# A minibinder against a Bacillus Mrr-like domain

The target is a Bacillus protein containing a restriction system Mrr-like N-terminal domain, and the sequence used may represent just one domain of it. Its binding site combines a helical face with neighbouring loops.

Target sequence: MTCRQKFKKGMLPPASKFRLEILTLLKERGNEGALIRELYPEIANNLNLSYEQREILVNSKAELRYHNFSRSACTTLAKKGLVRGKEEIEDKSRANRWFISKKGINYLNQIK

Starting minibinder, 79 residues: NEELIEKVKKASIKFIKENKLTKEELKDQEELYKEIIELLKKLDYKKDKQEIEKFLDKAEDKYGDFLIEFIYEIEELLE

A model of the two together, with the target as the first chain:
């Protein structure tokens, strides 16, 4: 067991689980939406990330790997039309909230 | 760096072959591949590894999670 290893494939749940959890959380937020950083603790809790998994860094060491996974999932969700970002340009980063789309709500209803 | 560049090319071909990418995804993968090759030609991967890793971390945010496995393969080649 290696506690200080760089990230390797399989150390975190697959991207599909991150996408599903993010959609679920954004549906719960409704019209309020959420900044992704508001969702990080709930994502970690609901995916049952261990303490060690929550401490994995990206290879550059600039941030937590599961945070990066969460944002990459949001990018994919947006490209699929399942979520919307309020601000997609670099200014107003504080106002950059994610929202579930109608397509995203329908998607969640179909997989239940 | 020439050997590493050839390994990256092989990884790119393998990734495209093993995944059913949409037209948009294939365009994004090709763009990322070109960016990686340009970095490897300009940088010494043994000395500049951290800069390459920072680029790859940002690429995950930019292109989305469908390229994560491709990026993992590249990161392993740098190890």
């Amino acid at each position: 067991m290696t506690c200080r290893q760089k990230f390797k494939k399989g150390m975190l749940p697959p991207a599909s689980k991150f996408r599903l959890e993010i959609l679920t959380l954004l549906k719960e937020r409704g019209n309020e939406g959420a900044l992704i950083r508001e969702l990080y603790p709930e994502i970690a809790n609901n995916l049952n990330l261990s303490y060690e998994q929550r401490e994995i860094l990206v290879n550059s060491k600039a941030e937590l790997r599961y945070h990066n996974f969460s944002r990459s999932a949001c990018t994919t969700l947006a490209k699929k039309g399942l979520v919307r970002g309020k601000e997609e340009i670099e200014d107003k980063s504080r106002a950059n909230r994610w929202f579930i789309s109608k397509k995203g709500i329908n998607y969640l209803n179909q997989i239940k | 760096n020439e050997e590493l560049i050839e390994k990256v090319k092989k990884a790119s071909i393998k990734f495209i072959k093993e995944n059913k990418l949409t037209k948009e995804e294939l365009k994004d993968q090709e763009e990322l591949y070109k960016e990686i090759i340009e970095l490897l030609k300009k940088l010494d991967y043994k000395k500049d590894k951290q800069e390459i890793e920072k680029f790859l971390d940002k690429a995950e945010d930019k292109y989305g999670d469908f390229l994560i496995e491709f990026i993992y393969e590249i990161e392993e080649l740098l190890e």

The target's helical face presents basic R19, R65, R71 and K79, polar N68, S72, T75 and T76, and aromatic F69. Beside it lie an N-terminal loop, K6 to K9, and a loop carrying V58, N59 and S60. The binder meets this surface mainly through helices 3 and 4 and the loop joining them. Nothing here is measured: structures and outcomes alike are computed predictions. Each round is compared with the current lead, the best design up to that point.

## Helices 3 and 4

In round 1, the binder carrying E60S is predicted to outperform the starting design. In helix 3, binder E60 forms a salt bridge with target R65 and rests against target N68. Serine gives up the bridge but hydrogen-bonds to target N68 and S72, keeping the backbone bond to S72. Binder D61 loses its own bond to target N68. A short hydroxyl side chain appears to suit this polar patch better than a long acid, and E60S is carried forward.

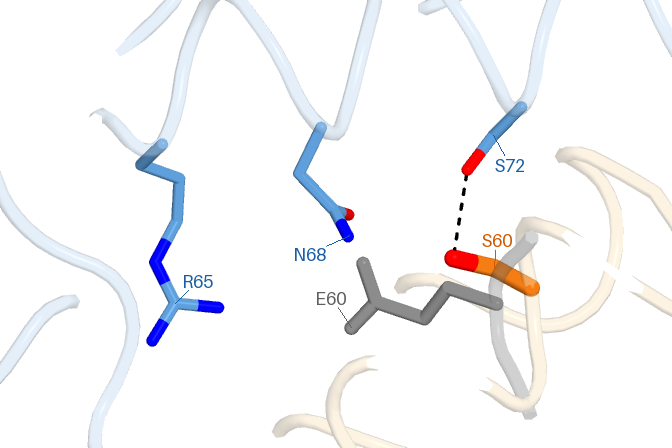
E60S beside target R65, N68 and S72, with the old side chain gray, the new one orange and target residues blue. Only one of the repeated predictions is pictured each time, with dashes for its possible hydrogen bonds; some don't hold up in repeat predictions, and the text doesn't count them.

With E76N in place in round 2, the target is expected to be engaged about as well as by the current lead. Binder E76, in helix 4, only grazes target K6, whereas asparagine settles against it. The closer contact brings no evident advantage alone, and the lead stands.

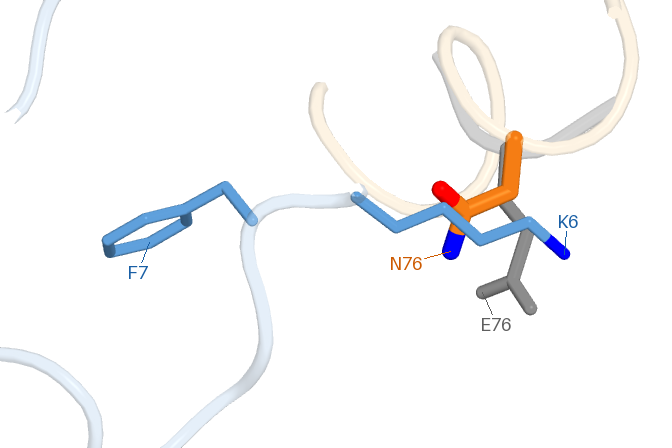
E76N with target K6 and F7.

Round 3 examines K54I, F66Y and E79H, which together diminish predicted binding. Binder position 54 stays marginal to target S60, while the tyrosine in the connecting loop gains a hydrogen bond to target K79. At the binder's C-terminus, histidine forfeits the salt bridge to target K6, and binder E69 also loses its bridge to target K9. These lost charge pairs may outweigh the new bond, and the set is dropped.

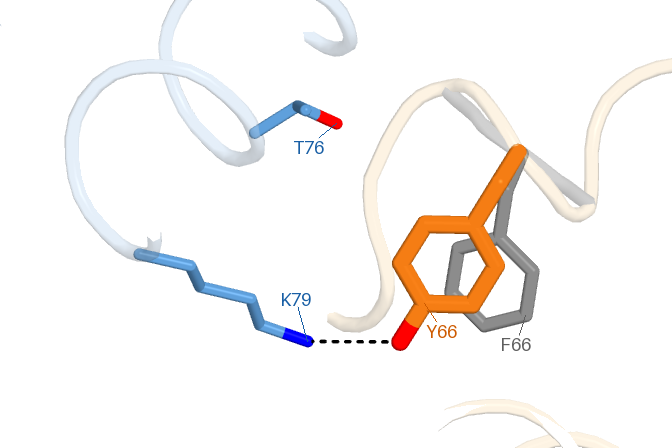
F66Y with target T76 and K79.

## The connecting loop and its flanking helices

If the lead receives D65Q, E69W and Y72E, as in round 4, it is predicted to bind far less strongly. In the lead, binder D65 nestles among target A15, R19, S72, A73 and T76, pairing with the charge of R19 and hydrogen-bonding to T76. Binder E69 pairs with target K9, and binder Y72 lies against target F7 and F69. The variant cannot be placed reliably, perhaps because charge pairing and aromatic packing are removed together.

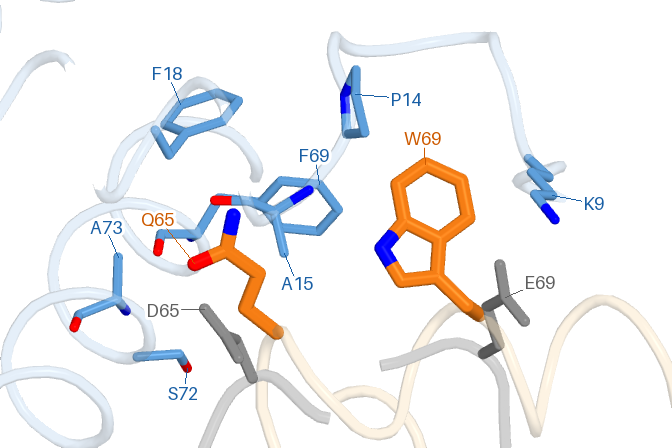
D65Q and E69W with target residues including K9, A15, F69 and S72.

When D57M, Y63R and E69R are introduced in round 5, modelled binding declines sharply, and the binder's position becomes uncertain. Binder D57, in helix 3, hydrogen-bonds to the side chain and backbone of target S60, a role for which methionine is poorly equipped. The arginines put positive charge where the lead meets target K79 and K9, so repulsion may contribute.

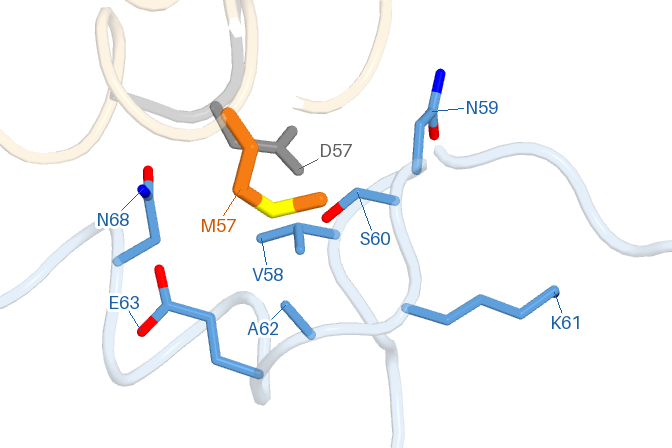
D57M, overlaid on the earlier design's pose, near target V58, N59, S60 and N68.

In round 6, S60D, Y63E and E75D are estimated to weaken binding greatly, leaving no dependable arrangement of the complex. Aspartate cannot donate hydrogen bonds as binder S60 can beside target N68 and S72. Position 63 loses its ring, and a shorter acid at 75 may reach target N59 less easily. Added negative charge is evidently insufficient, even against a basic site.

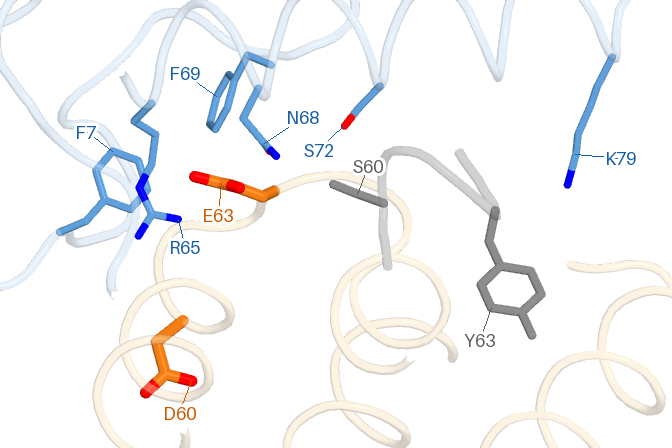
Y63E and S60D, overlaid on the earlier design's pose, near target R65, N68, S72 and K79.

The round 7 binder, carrying D28A, D57E and S60G, falls far below the current lead in predicted binding and has no well-defined placement. Alanine removes the helix 2 acid that pairs with target K79, and glutamate lengthens the side chain facing target S60. Glycine removes the hydroxyl serving target N68 and S72 and may also loosen helix 3. Any of these could contribute.

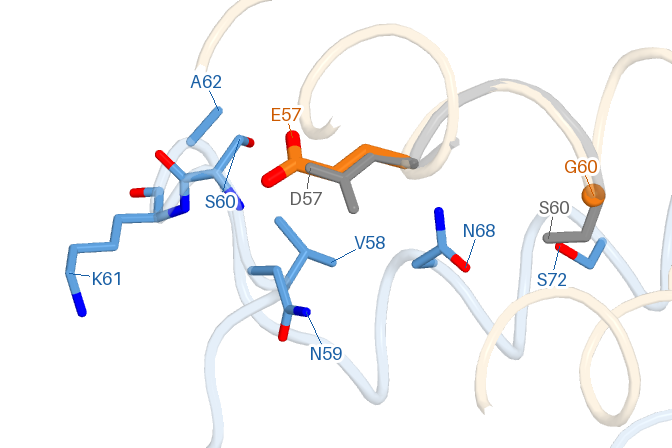
D57E and S60G, superimposed on the earlier design's pose, near target N59, S60, N68 and S72.

With F66G and I68Q in round 8, computed binding is about level with the lead, which stays unchanged. Binder F66 only skims target T76, so its ring seems dispensable. Binder I68 lies against target F69, whereas glutamine makes just glancing contact with target A15, F69 and S72. Binder D65 also loses its packing against target A73.

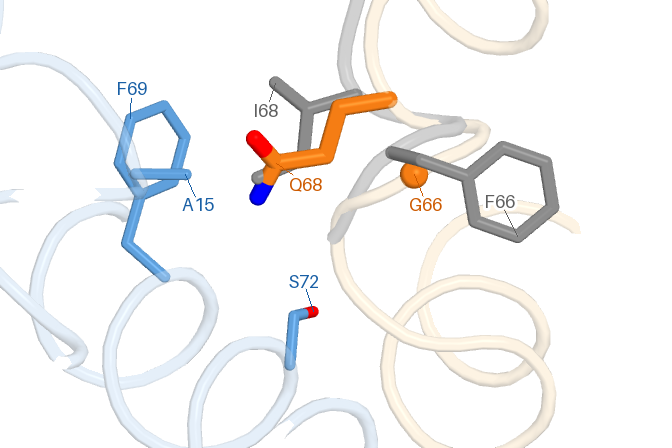
I68Q and F66G with target A15, F69 and S72.

Round 9 tests K54D and D65M. Predicted binding is greatly diminished, and no trustworthy complex emerges. Binder K54 hardly reaches target S60, so suspicion falls on position 65, where methionine cannot reproduce the salt bridge to target R19 or the side-chain bond to target T76. The charge reversal at 54 cannot be excluded as a cause, however.

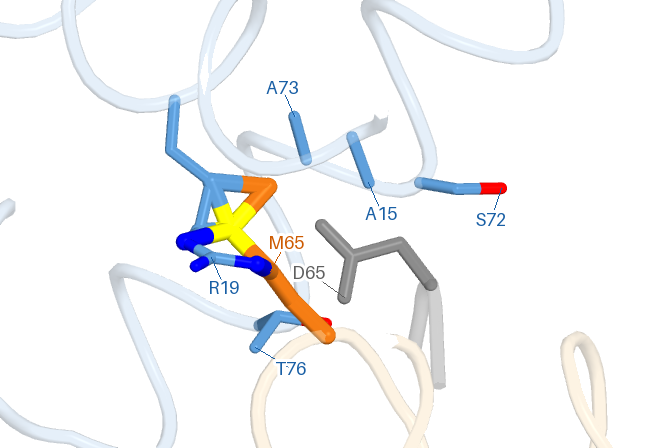
D65M among target A15, R19, S72, A73 and T76.

If D28E, D57L and D65Q are made together, as in round 10, the binder is expected to hold the target far more weakly. Position 28 keeps its charge, but leucine has no side-chain group to hydrogen-bond with target S60, and glutamine offers target R19 no counter-charge. These explanations rest on the lead's contacts, since the variant's are unresolved.

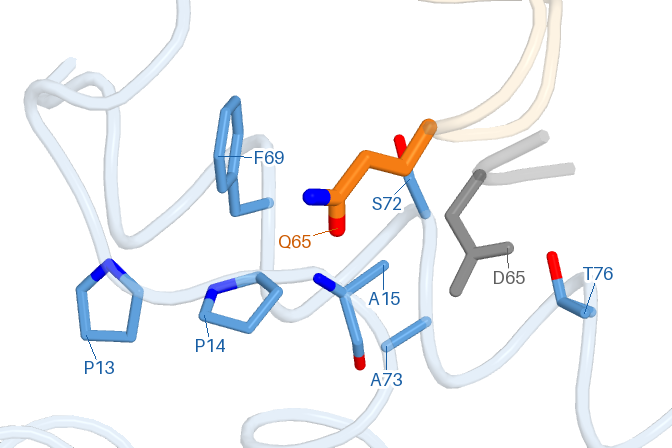
D65Q with target residues including A15, F69, S72, A73 and T76.

## Along helix 3

When D57F, S60V and K62T enter the lead in round 11, predicted binding drops steeply and the binder finds no convincing position. Hydrophobic side chains replace those that hydrogen-bond to target S60, N68 and S72, plausibly leaving these polar groups without partners. Binder K62 has only faint contact with target T75 and K79, but threonine, like valine, is branched near the backbone and could destabilize the helix.

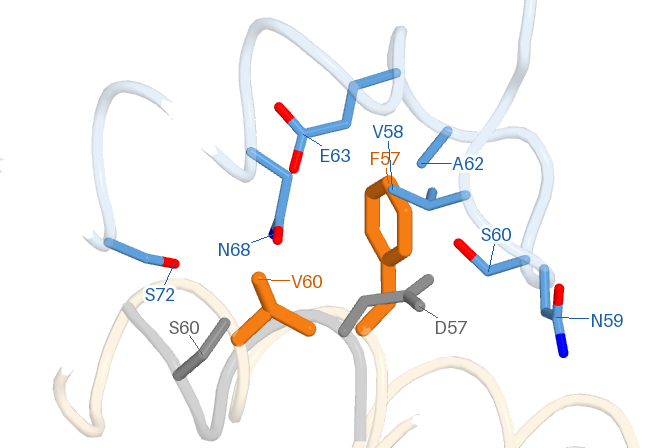
D57F and S60V, laid onto the earlier design's pose, near target V58, S60, N68 and S72.

In round 12, E53Y and E79D are estimated to leave binding essentially unchanged, and neither is adopted. Tyrosine extends the packing of binder position 53 from target N59 to S60, which binder Q50 now also meets. The shorter C-terminal acid preserves the salt bridge to target K6, consistent with a conservative exchange.

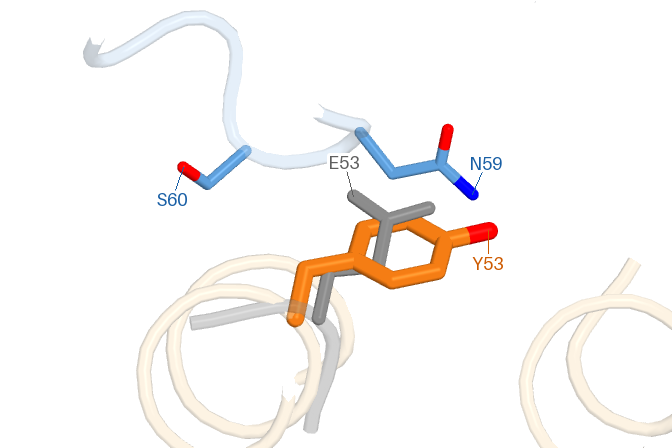
E53Y with target N59 and S60.

The binder carrying D48E, K62Y and Y63F in round 13 is predicted to underperform the lead by a wide margin, with its placement in doubt. The contacts do not explain this. Binder D48 has no persistent target partner, K62 is peripheral, and Y63 bonds to target K79 through its backbone, which phenylalanine retains.

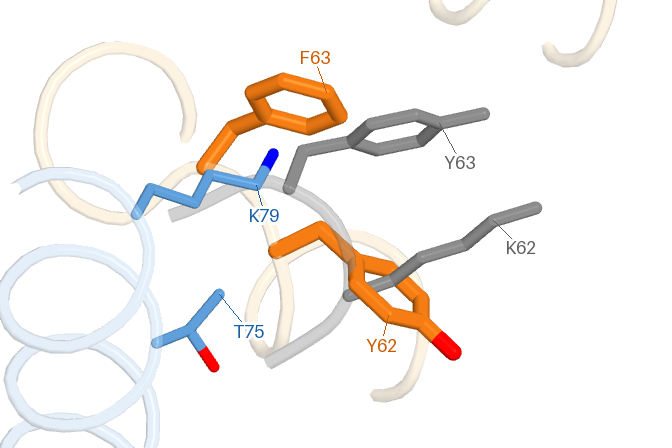
K62Y and Y63F, superimposed on the earlier design's pose, with target T75 and K79.

## Helix 4 and the target's loops

With I68Q and E76N in round 14, the target is predicted to be engaged better than by the current lead. Binder Q68 keeps the packing against target F69 and adds a hydrogen bond to target S72. Binder N76 rests on target K6 and bonds to target N59 and the backbone of target F7, linking the loops. Binder Y72 gains contact with target K8 and a bond to the target K9 backbone. Meanwhile, binder D57 loses its contacts with target V58, N68 and the S60 backbone.

E76N is neutral alone, as is I68Q alongside F66G, so the two amides may cooperate in seating helix 4. Both are carried forward.

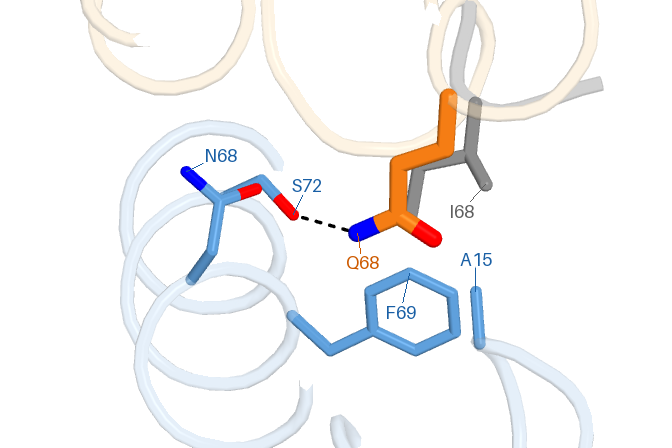
I68Q with target A15, N68, F69 and S72.

Round 15 examines E53Y alone, and modelled binding is largely unaffected. Binder E53 now lies against target S60, and tyrosine covers target N59 as well. Binder Q50 gains a bond to the target S60 backbone and binder D57 regains target V58, but binder N76 loses its bond to target N59. The changes may offset each other, and the lead keeps E53.

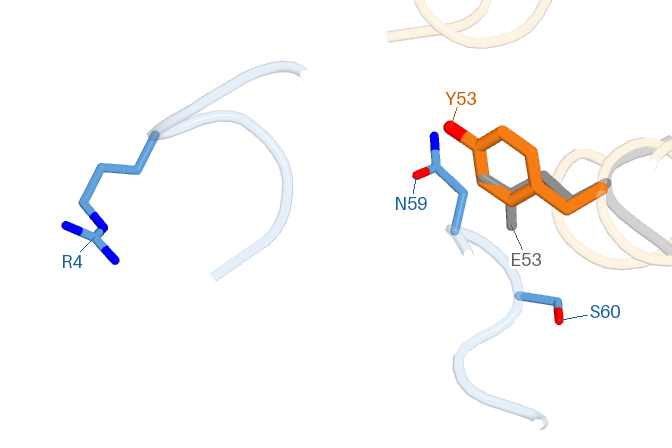
E53Y with target R4, N59 and S60.

If the lead takes D57T, F66G and E79D, as in round 16, it is predicted to bind more strongly. Threonine gives up the hydrogen bond to target S60 and only brushes target S60, E63, N68 and R71, while binder position 66 remains marginal. Binder E79, by now scarcely reaching target K6, becomes an aspartate that hydrogen-bonds to target N59, and binder E75 gains a bond to that residue's backbone. The hold on this loop appears to shift toward the binder's C-terminal end, although no single replacement can be credited. All three are kept.

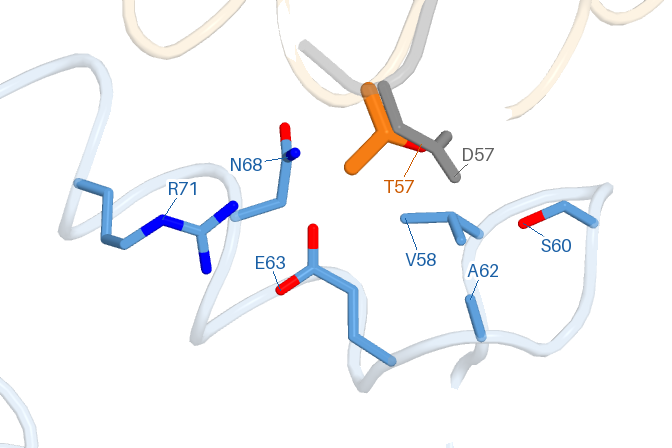
D57T with target V58, S60, A62, E63, N68 and R71.

## The whole interface

The best design is that of round 16, combining D57T, E60S, F66G, I68Q, E76N and E79D. Its predicted binding is far better than that of the start, and its interface is modelled with confidence.

Final sequence: NEELIEKVKKASIKFIKENKLTKEELKDQEELYKEIIELLKKLDYKKDKQEIEKFLTKASDKYGDGLQEFIYEIENLLD

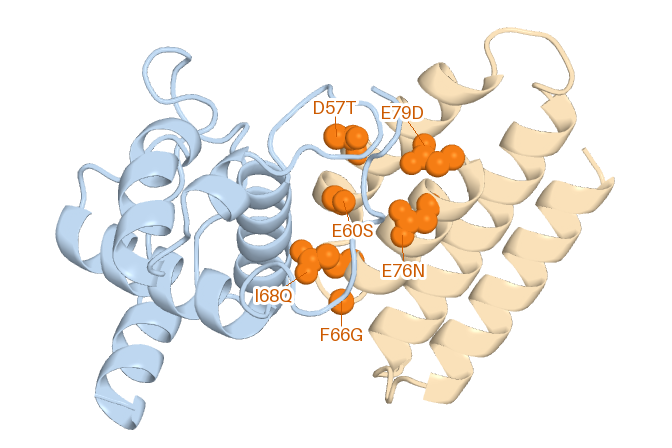
The final complex, with the target pale blue, the binder pale orange and side chains that differ from the start as orange spheres.

On the helical face, the predictions favor precisely placed acids: binder D65 against target R19 and T76, D61 against target R71, and D28 against target K79. They prefer serine at binder position 60, bonding to target N68. Along helix 4, they favor the amides Q68 and N76 together, the first reaching target S72 and the second target F7 and N59. Aromatic binder Y72 covers target F7 and K8, while the acids E75 and D79 meet target N59, with E75 also pairing with target R65.

Binder position 53 accepts glutamate or tyrosine, position 66 needs no ring, and position 57 accommodates a short polar residue, aspartate or, in the final setting, threonine. The predictions disfavor designs that neutralize binder D65, put larger side chains at 57, place aspartate, glycine or valine at 60, or replace Y63, E69 or Y72. These cautions all come from combined replacements, so the individual costs remain uncertain.